Side-chain replacements in a minibinder against HxlR

The target was the HTH-type transcriptional activator HxlR from Paenibacillus.

Target sequence: MDSTMASCGDNTALARSVLKILEGKWTFHVLAQLSKKQPLRFNELRRQLGNMNTKGLTDTLRHLEKNEIIDREVFPTVPVSVQYSLTPKGLEMLVVLAAMKQWGQKWLS

Starting binder sequence: PVSEEDIRNLFSREDVDALSAMFAAMREQVRRAREASGGDPELEDLEELLEKLMERMRELKEFLDSQ

In silico complex, binder last:
């Protein structure tokens, strides 16, 4: 991509779209747990998050799944096992955040 | 390059401070651009989003501190 041709408006809209995935109240909390250990079941996540509101966690997971950041996998065990993990897209987003963190540590501290 | 360990540790207390500072720096640059533009609505929306992300970082830090 020729960066000299990028307009502020087009890049601003794209940047907003990426950052908007992260705006949810519990999004970073969920990503933090999955970055440490995956896959995780719903109740494992809930427990790690201080037994937070079930609806809040469900809404957060649905949002991340809709944006293809996490994958929801159903296993035909008895009882049925549902697990959550980062997709390749989700992992790459975390790589971007880690790079931003490293850049900020170097230049903004 | 970013390592698997870097990803596993991305949200430690120290790293949350670094991300918060990064969002604050971005928000300040967007604020200056918004003022220079006379109030561009797209920049206002982006500024508000970055403020919300800064709030999310504070909330995550409080959670981590409560562990």
């Amino acid at each position: 991509m020729d960066s000299t041709m990028a307009s502020c408006g087009d890049n601003t809209a794209l940047a907003r779209s990426v950052l908007k995935i992260l705006e949810g109240k519990w999004t970073f909390h969920v990503l933090a747990q999955l970055s440490k250990k995956q896959p995780l079941r719903f109740n494992e996540l809930r427990r790690q998050l201080g037994n937070m509101n079930t609806k809040g966690l469900t809404d957060t997971l649905r949002h991340l799944e809709k944006n293809e950041i996490i994958d929801r996998e159903v296993f035909p065990t008895v009882p049925v096992s549902v697990q959550y993990s980062l997709t390749p897209k989700g992992l790459e987003m975390l790589v971007v955040l880690a790079a931003m963190k490293q850049w900020g540590q170097k230049w903004l501290s | 390059p970013v390592s698997e360990e870097d990803i596993r540790n991305l949200f430690s207390r120290e790293d949350v401070d670094a991300l918060s500072a990064m969002f604050a720096a971005m928000r300040e640059q967007v604020r200056r651009a918004r003022e220079a533009s006379g109030g561009d609505p797209e920049l206002e929306d982006l500024e508000e989003l970055l403020e919300k992300l800064m709030e999310r970082m504070r909330e995550l830090k409080e959670f981590l501190d409560s562990q």

All structures and effects on binding described here were predicted by computation, and none was measured.

Variant 1 combined F23V and L60N, and was computed to be strongly unfavorable relative to the starting design. Binder Phe23 in helix 2 had rested against target Phe28, and binder Leu60 in helix 3 against target His29. The variant could not be placed reliably on the target. Shrinking one hydrophobic side chain and making another polar may have removed too much nonpolar surface.

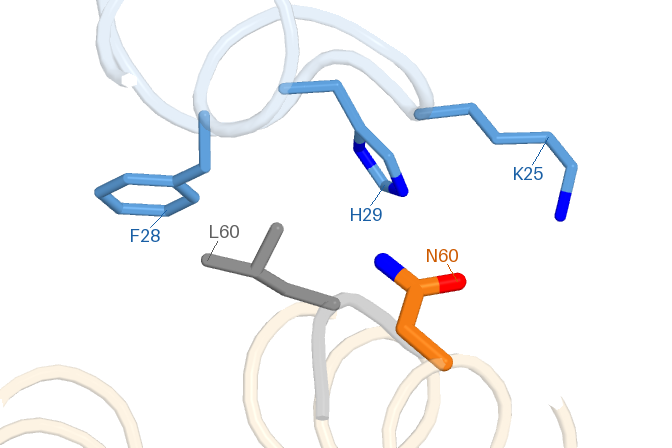
L60N near target Lys25, Phe28 and His29, with the variant overlaid on the earlier pose, the old side chain gray, the new one orange and target residues blue. Each close-up shows one of several predicted models, with close polar atoms joined by dashes; the text goes by what most predictions agree on, which may be fewer bonds.

Variant 2 carried E42Q and L49I in helix 3, and predicted affinity was essentially unchanged. Binder residue 42 only grazed the target in either form. Binder Ile49 kept the leucine's contacts with target Arg16, Leu19 and Lys20 but not Glu23, which also lost its salt bridge to binder Lys52. The starting design remained the current lead.

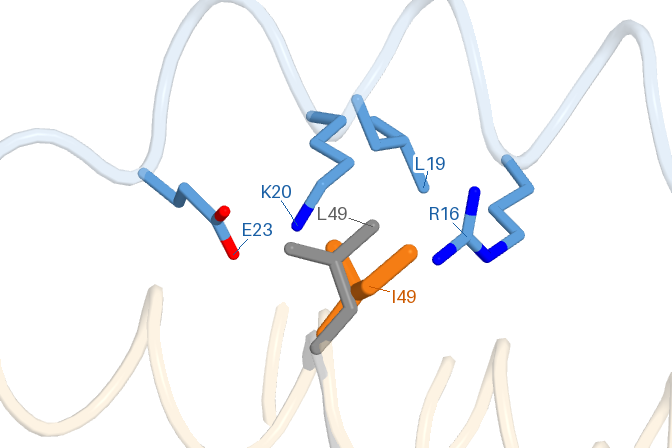
L49I with target Arg16, Leu19, Lys20 and Glu23.

With F11H and D15Q, variant 3 was expected to reduce affinity sharply. Binder Phe11, in the loop after helix 1, had sat among target Phe28, Leu31, Ala32 and Leu94, while binder Asp15 in helix 2 had formed a salt bridge with target Lys101. No dependable binding mode emerged. A polar imidazole plausibly suited the hydrophobic site poorly, although the two effects could not be separated.

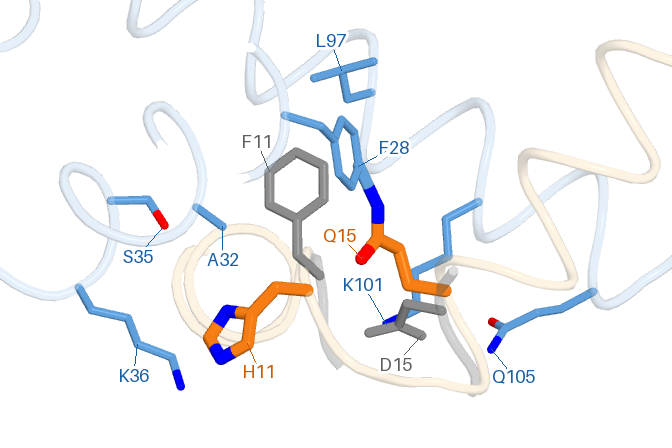
F11H and D15Q with target Phe28, Ala32, Leu97 and Lys101.

Variant 4 introduced F11Y and E14D, and predicted affinity decreased greatly. Binder Tyr11 still met target Phe28, Leu31 and Ala32 but no longer Leu94. Binder Asp14 brushed target Gln105, where the glutamate had made no lasting contact. The tyrosine hydroxyl may have been hard to accommodate in nonpolar surroundings.

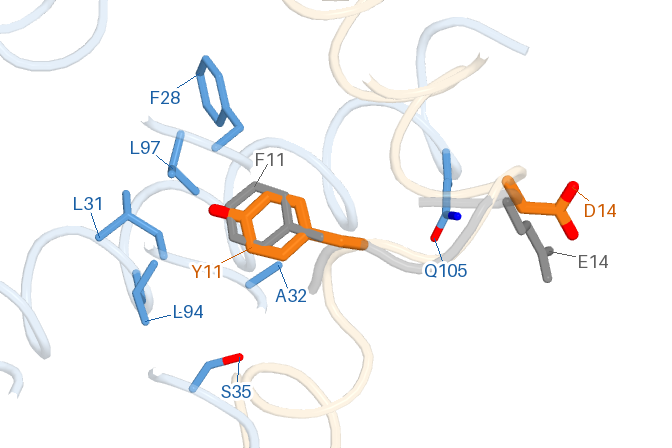
F11Y and E14D with target Phe28, Leu31, Ala32, Leu94 and Gln105.

M26I and L53F, in variant 5, were computed to be highly unfavorable. Binder Met26 in helix 2 had touched target Met100, and binder Leu53 in helix 3 had nestled among target Leu19, Leu22, Glu23 and Phe28. The modelled complex was too uncertain to interpret. An aromatic ring may have crowded the leucine's site, or the branched isoleucine may have lacked methionine's reach.

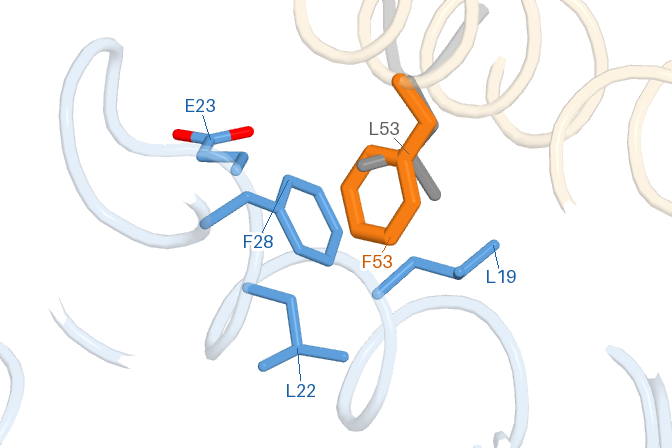
L53F with target Leu19, Leu22, Glu23 and Phe28.

Variant 6 paired D15Q with K52T and was expected to enhance affinity. Binder Gln15 stayed against target Lys101, with a hydrogen bond in place of the salt bridge. Binder Thr52 in helix 3 gave up the lysine's salt bridge and only skimmed target Glu23. Exposed ion pairs often contribute little, but the contacts did not explain the gain. Both replacements were carried forward in the current lead. Gln15's presence here also pointed to F11H as the likelier problem in variant 3.

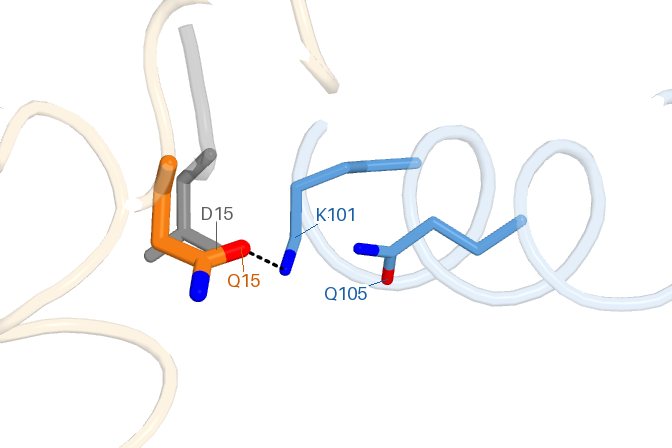
D15Q with target Lys101 and Gln105.

In variant 7, M22A and L49I left predicted affinity about level with the current lead. Binder Ala22 in helix 2 retained the methionine's contact with target Met100 but not Lys101, and binder Phe23 now reached Met100 too, perhaps compensating. Binder Ile49 exchanged target Glu23 for Arg16 while keeping Leu19 and Lys20. Neither replacement was retained.

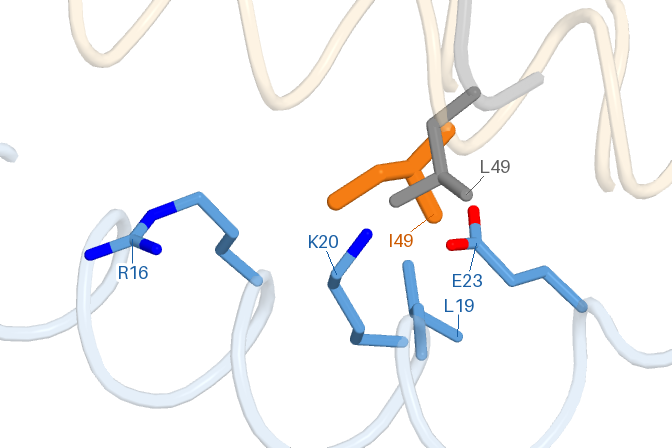
L49I beside target Arg16, Leu19, Lys20 and Glu23.

Variant 8, bearing A18H and M22A in helix 2, was computed to be roughly neutral. Binder His18 lay against target Lys101 and Gln105, as the alanine had. With residue 22 shortened, binder Ala21, Phe23 and Ala25 gained contacts with target Leu108, Met100 and Trp103, respectively, suggesting that neighbors made up for the missing bulk. The current lead stood.

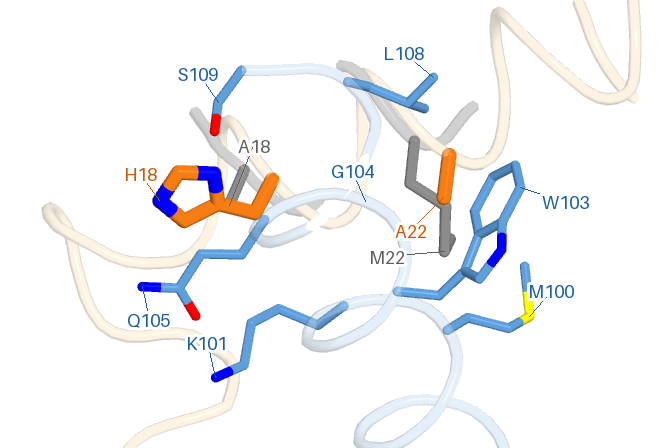
A18H and M22A with target Met100, Lys101, Trp103, Gln105 and Leu108.

Variant 9 joined I7L to A18H, with no appreciable change in predicted affinity. Binder Leu7 in helix 1 covered target Leu94 and Val95 like the isoleucine, and added a backbone hydrogen bond to target Ser35. Binder His18 formed a hydrogen bond with target Gln105. These bonds may merely have replaced bonds to water, and the variant was not adopted.

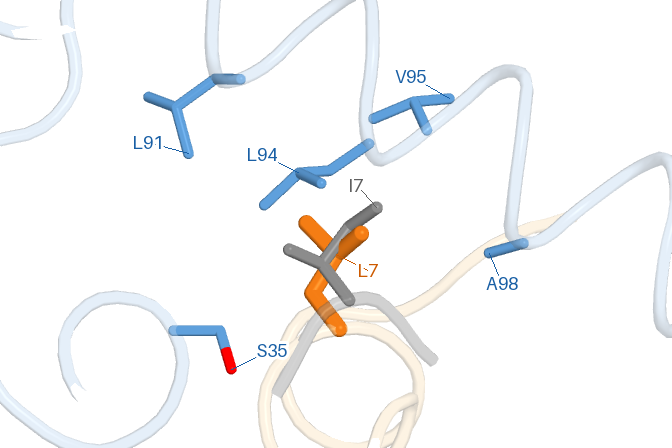
I7L with target Ser35, Leu94 and Val95.

P1L and L60H, in variant 10, were expected to reduce affinity. The binder's first residue stayed in marginal contact with target Gln102. Binder His60 met target Phe28, whereas the leucine had met His29. Binder Leu53 lost target Phe28, and binder Arg56 came close to the like charge of target Lys25. As with L60N, a more polar residue 60 may have unsettled helix 3.

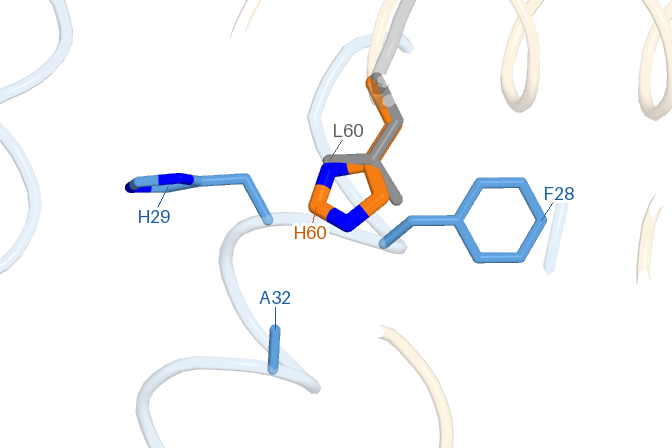
L60H with target Phe28, His29 and Ala32.

For variant 11, which combined Q15G and A18H, predicted affinity increased. Binder Gly15 lost the glutamine's hydrogen bond and scarcely reached target Lys101, while binder His18 preserved the alanine's contacts with target Lys101 and Gln105. The contacts offered no clear explanation. Since A18H had appeared in two neutral variants, the glycine or the pairing was the likelier cause. This variant became the current lead, with Thr52 retained.

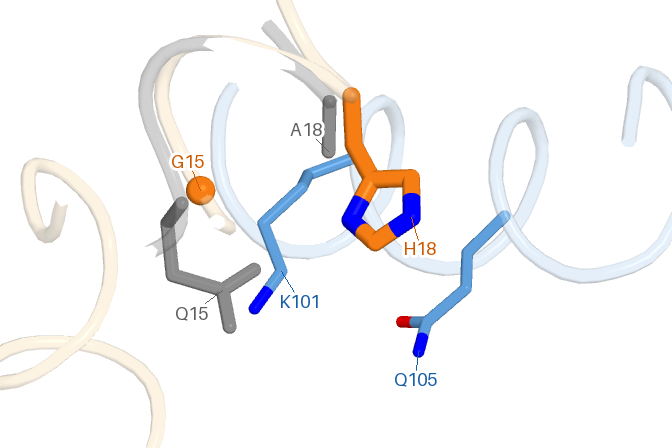
A18H and Q15G with target Lys101 and Gln105.

Variant 12 added M22A and E42Q and was computed to be neither favorable nor unfavorable. Binder Ala22 kept target Met100 but lost Trp103, which binder Ala25 picked up, and binder Ala21 and Phe23 gained the same contacts as in variant 8. Binder Gln42, like the glutamate, remained peripheral near target Thr12. Repacking again appeared to offset the smaller residue 22, and the current lead was kept.

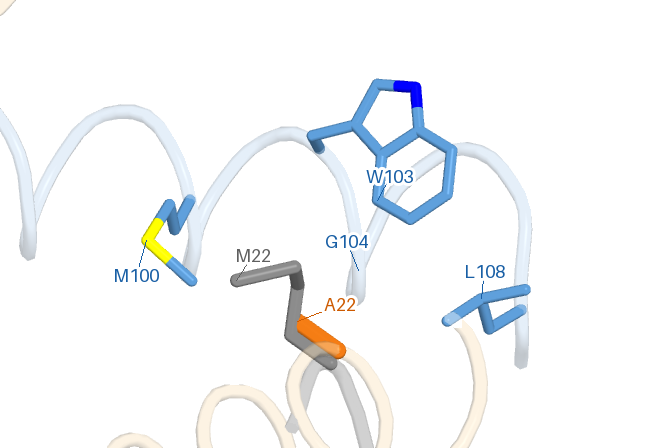
M22A with target Met100, Trp103, Gly104 and Leu108.

A large decrease in predicted affinity followed L19F and F63N in variant 13. Binder Phe19 in helix 2 kept the leucine's contact with target Leu97 but lost Lys101. Binder Asn63, late in helix 3, kept target His29 but lost target Leu49. Binder Leu10, His18 and Ala25 also shed contacts. The bulkier residue 19 may have displaced its neighbors, and asparagine probably could not supply the nonpolar surface of a phenyl ring.

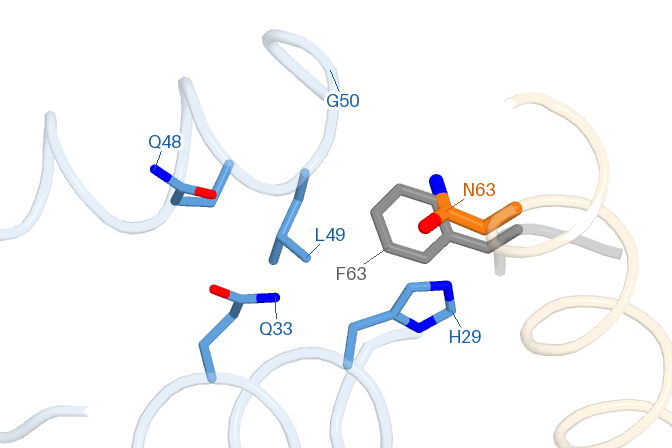
F63N with target His29, Gln33, Gln48 and Leu49.

Variant 14, with F11W and L46V, was computed to be unfavorable. Binder Trp11 preserved the phenylalanine's contacts and added a hydrogen bond to target Ser35. However, binder Ile7 lost target Val95 and binder Leu10 lost target Leu94, suggesting that the larger ring nudged helix 1 aside. In helix 3, the shorter binder Val46 kept target Arg16 but lost Thr12, which may also have contributed.

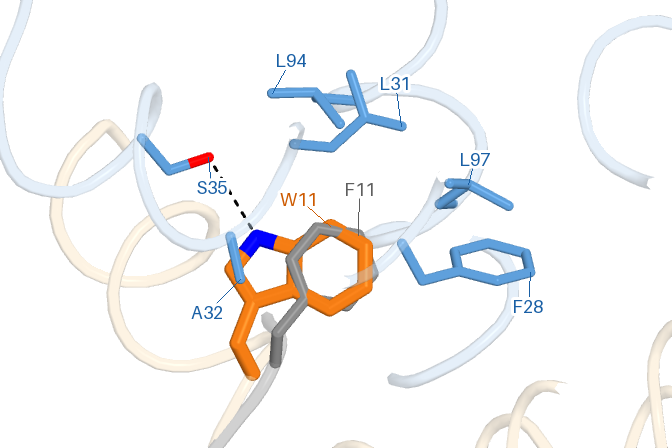
F11W with target Phe28, Leu31, Ala32, Ser35 and Leu94.

Variant 15 contained F11A and E14R and was expected to reduce affinity substantially. Binder Ala11 made only glancing contact with target Phe28, His29 and Ala32, and binder Arg14 lost the glutamate's faint contact with target Gln105. Binder Leu10 came away from target Leu94 and Ala98. New polar contacts, including a salt bridge from binder Asp6 to target Lys101, apparently could not make up for the vacated hydrophobic site.

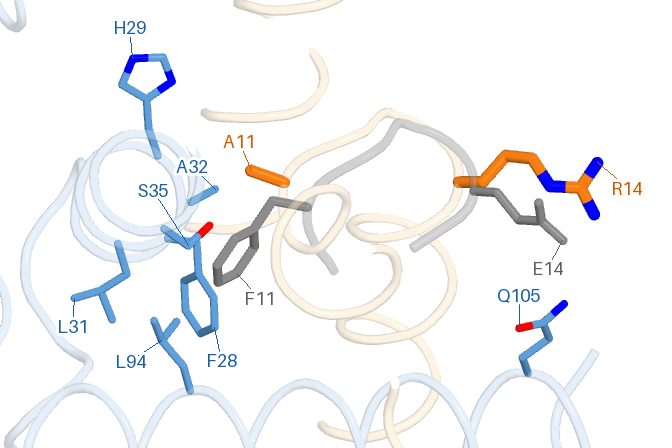
F11A and E14R with target Phe28, Leu31, Ala32, Leu94 and Gln105.

With D6S and L49E in variant 16, predicted affinity decreased steeply. Binder Ser6 in helix 1 maintained the aspartate's hydrogen bond to target Gln102. Binder Glu49 formed salt bridges with target Arg16 and Lys20 but gave up the leucine's packing, including that on target Leu19, and binder Phe23 lost target Phe28. Given the tolerance of isoleucine, position 49 seemed to need nonpolar bulk more than complementary charge.

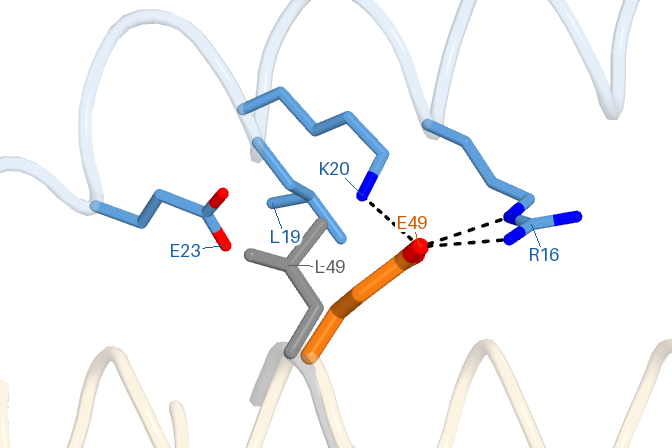
L49E with target Arg16, Leu19, Lys20 and Glu23.

The best design overall was variant 11, which differed from the start by D15G, A18H and K52T. Its interface was modelled with confidence, and its predicted affinity was far higher than that of the starting design.

Final binder sequence: PVSEEDIRNLFSREGVDHLSAMFAAMREQVRRAREASGGDPELEDLEELLETLMERMRELKEFLDSQ

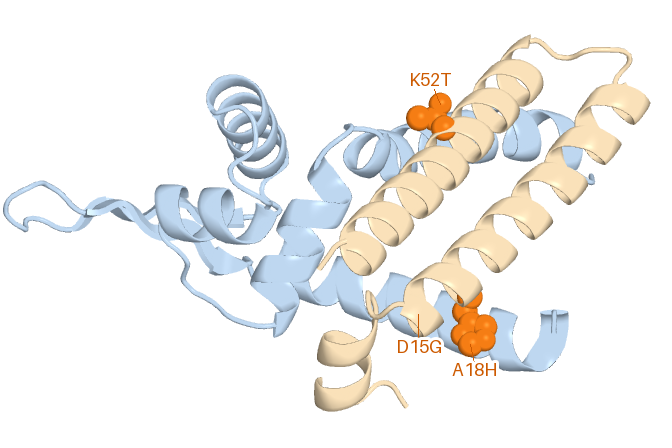
The final complex, with the target pale blue, the binder pale orange and side chains that differ from the start as orange spheres.

The predictions favored a largely hydrophobic interface, although paired replacements made each position's role an inference. Binder position 11 was best served by phenylalanine against target Phe28, Leu31, Ala32 and Leu94, since smaller, larger and more polar residues all appeared in unfavorable variants. Binder Val2, Ile7, Leu10 and Leu19 extended this packing along target Leu94 to Lys101. Binder Phe23, Leu53 and Met57 converged on target Phe28, Met26 covered target Met100, and Leu60 and Phe63 lay against target His29. Binder position 49 suited leucine or isoleucine over target Leu19. Polar contacts persisted from binder Asp6, Arg56 and Glu59 to target Gln102, the Glu23 and Gly24 backbone, and Lys25, respectively.

The favored changes lay outside this hydrophobic core, with uncharged residues at binder positions 15 and 52 and histidine accepted at 18, while positions 22 and 42 tolerated alanine and glutamine. The predictions argued against polar side chains at binder positions 11, 49, 60 and 63, against aromatic bulk at 19 and 53, and against trading nonpolar packing for additional salt bridges or hydrogen bonds.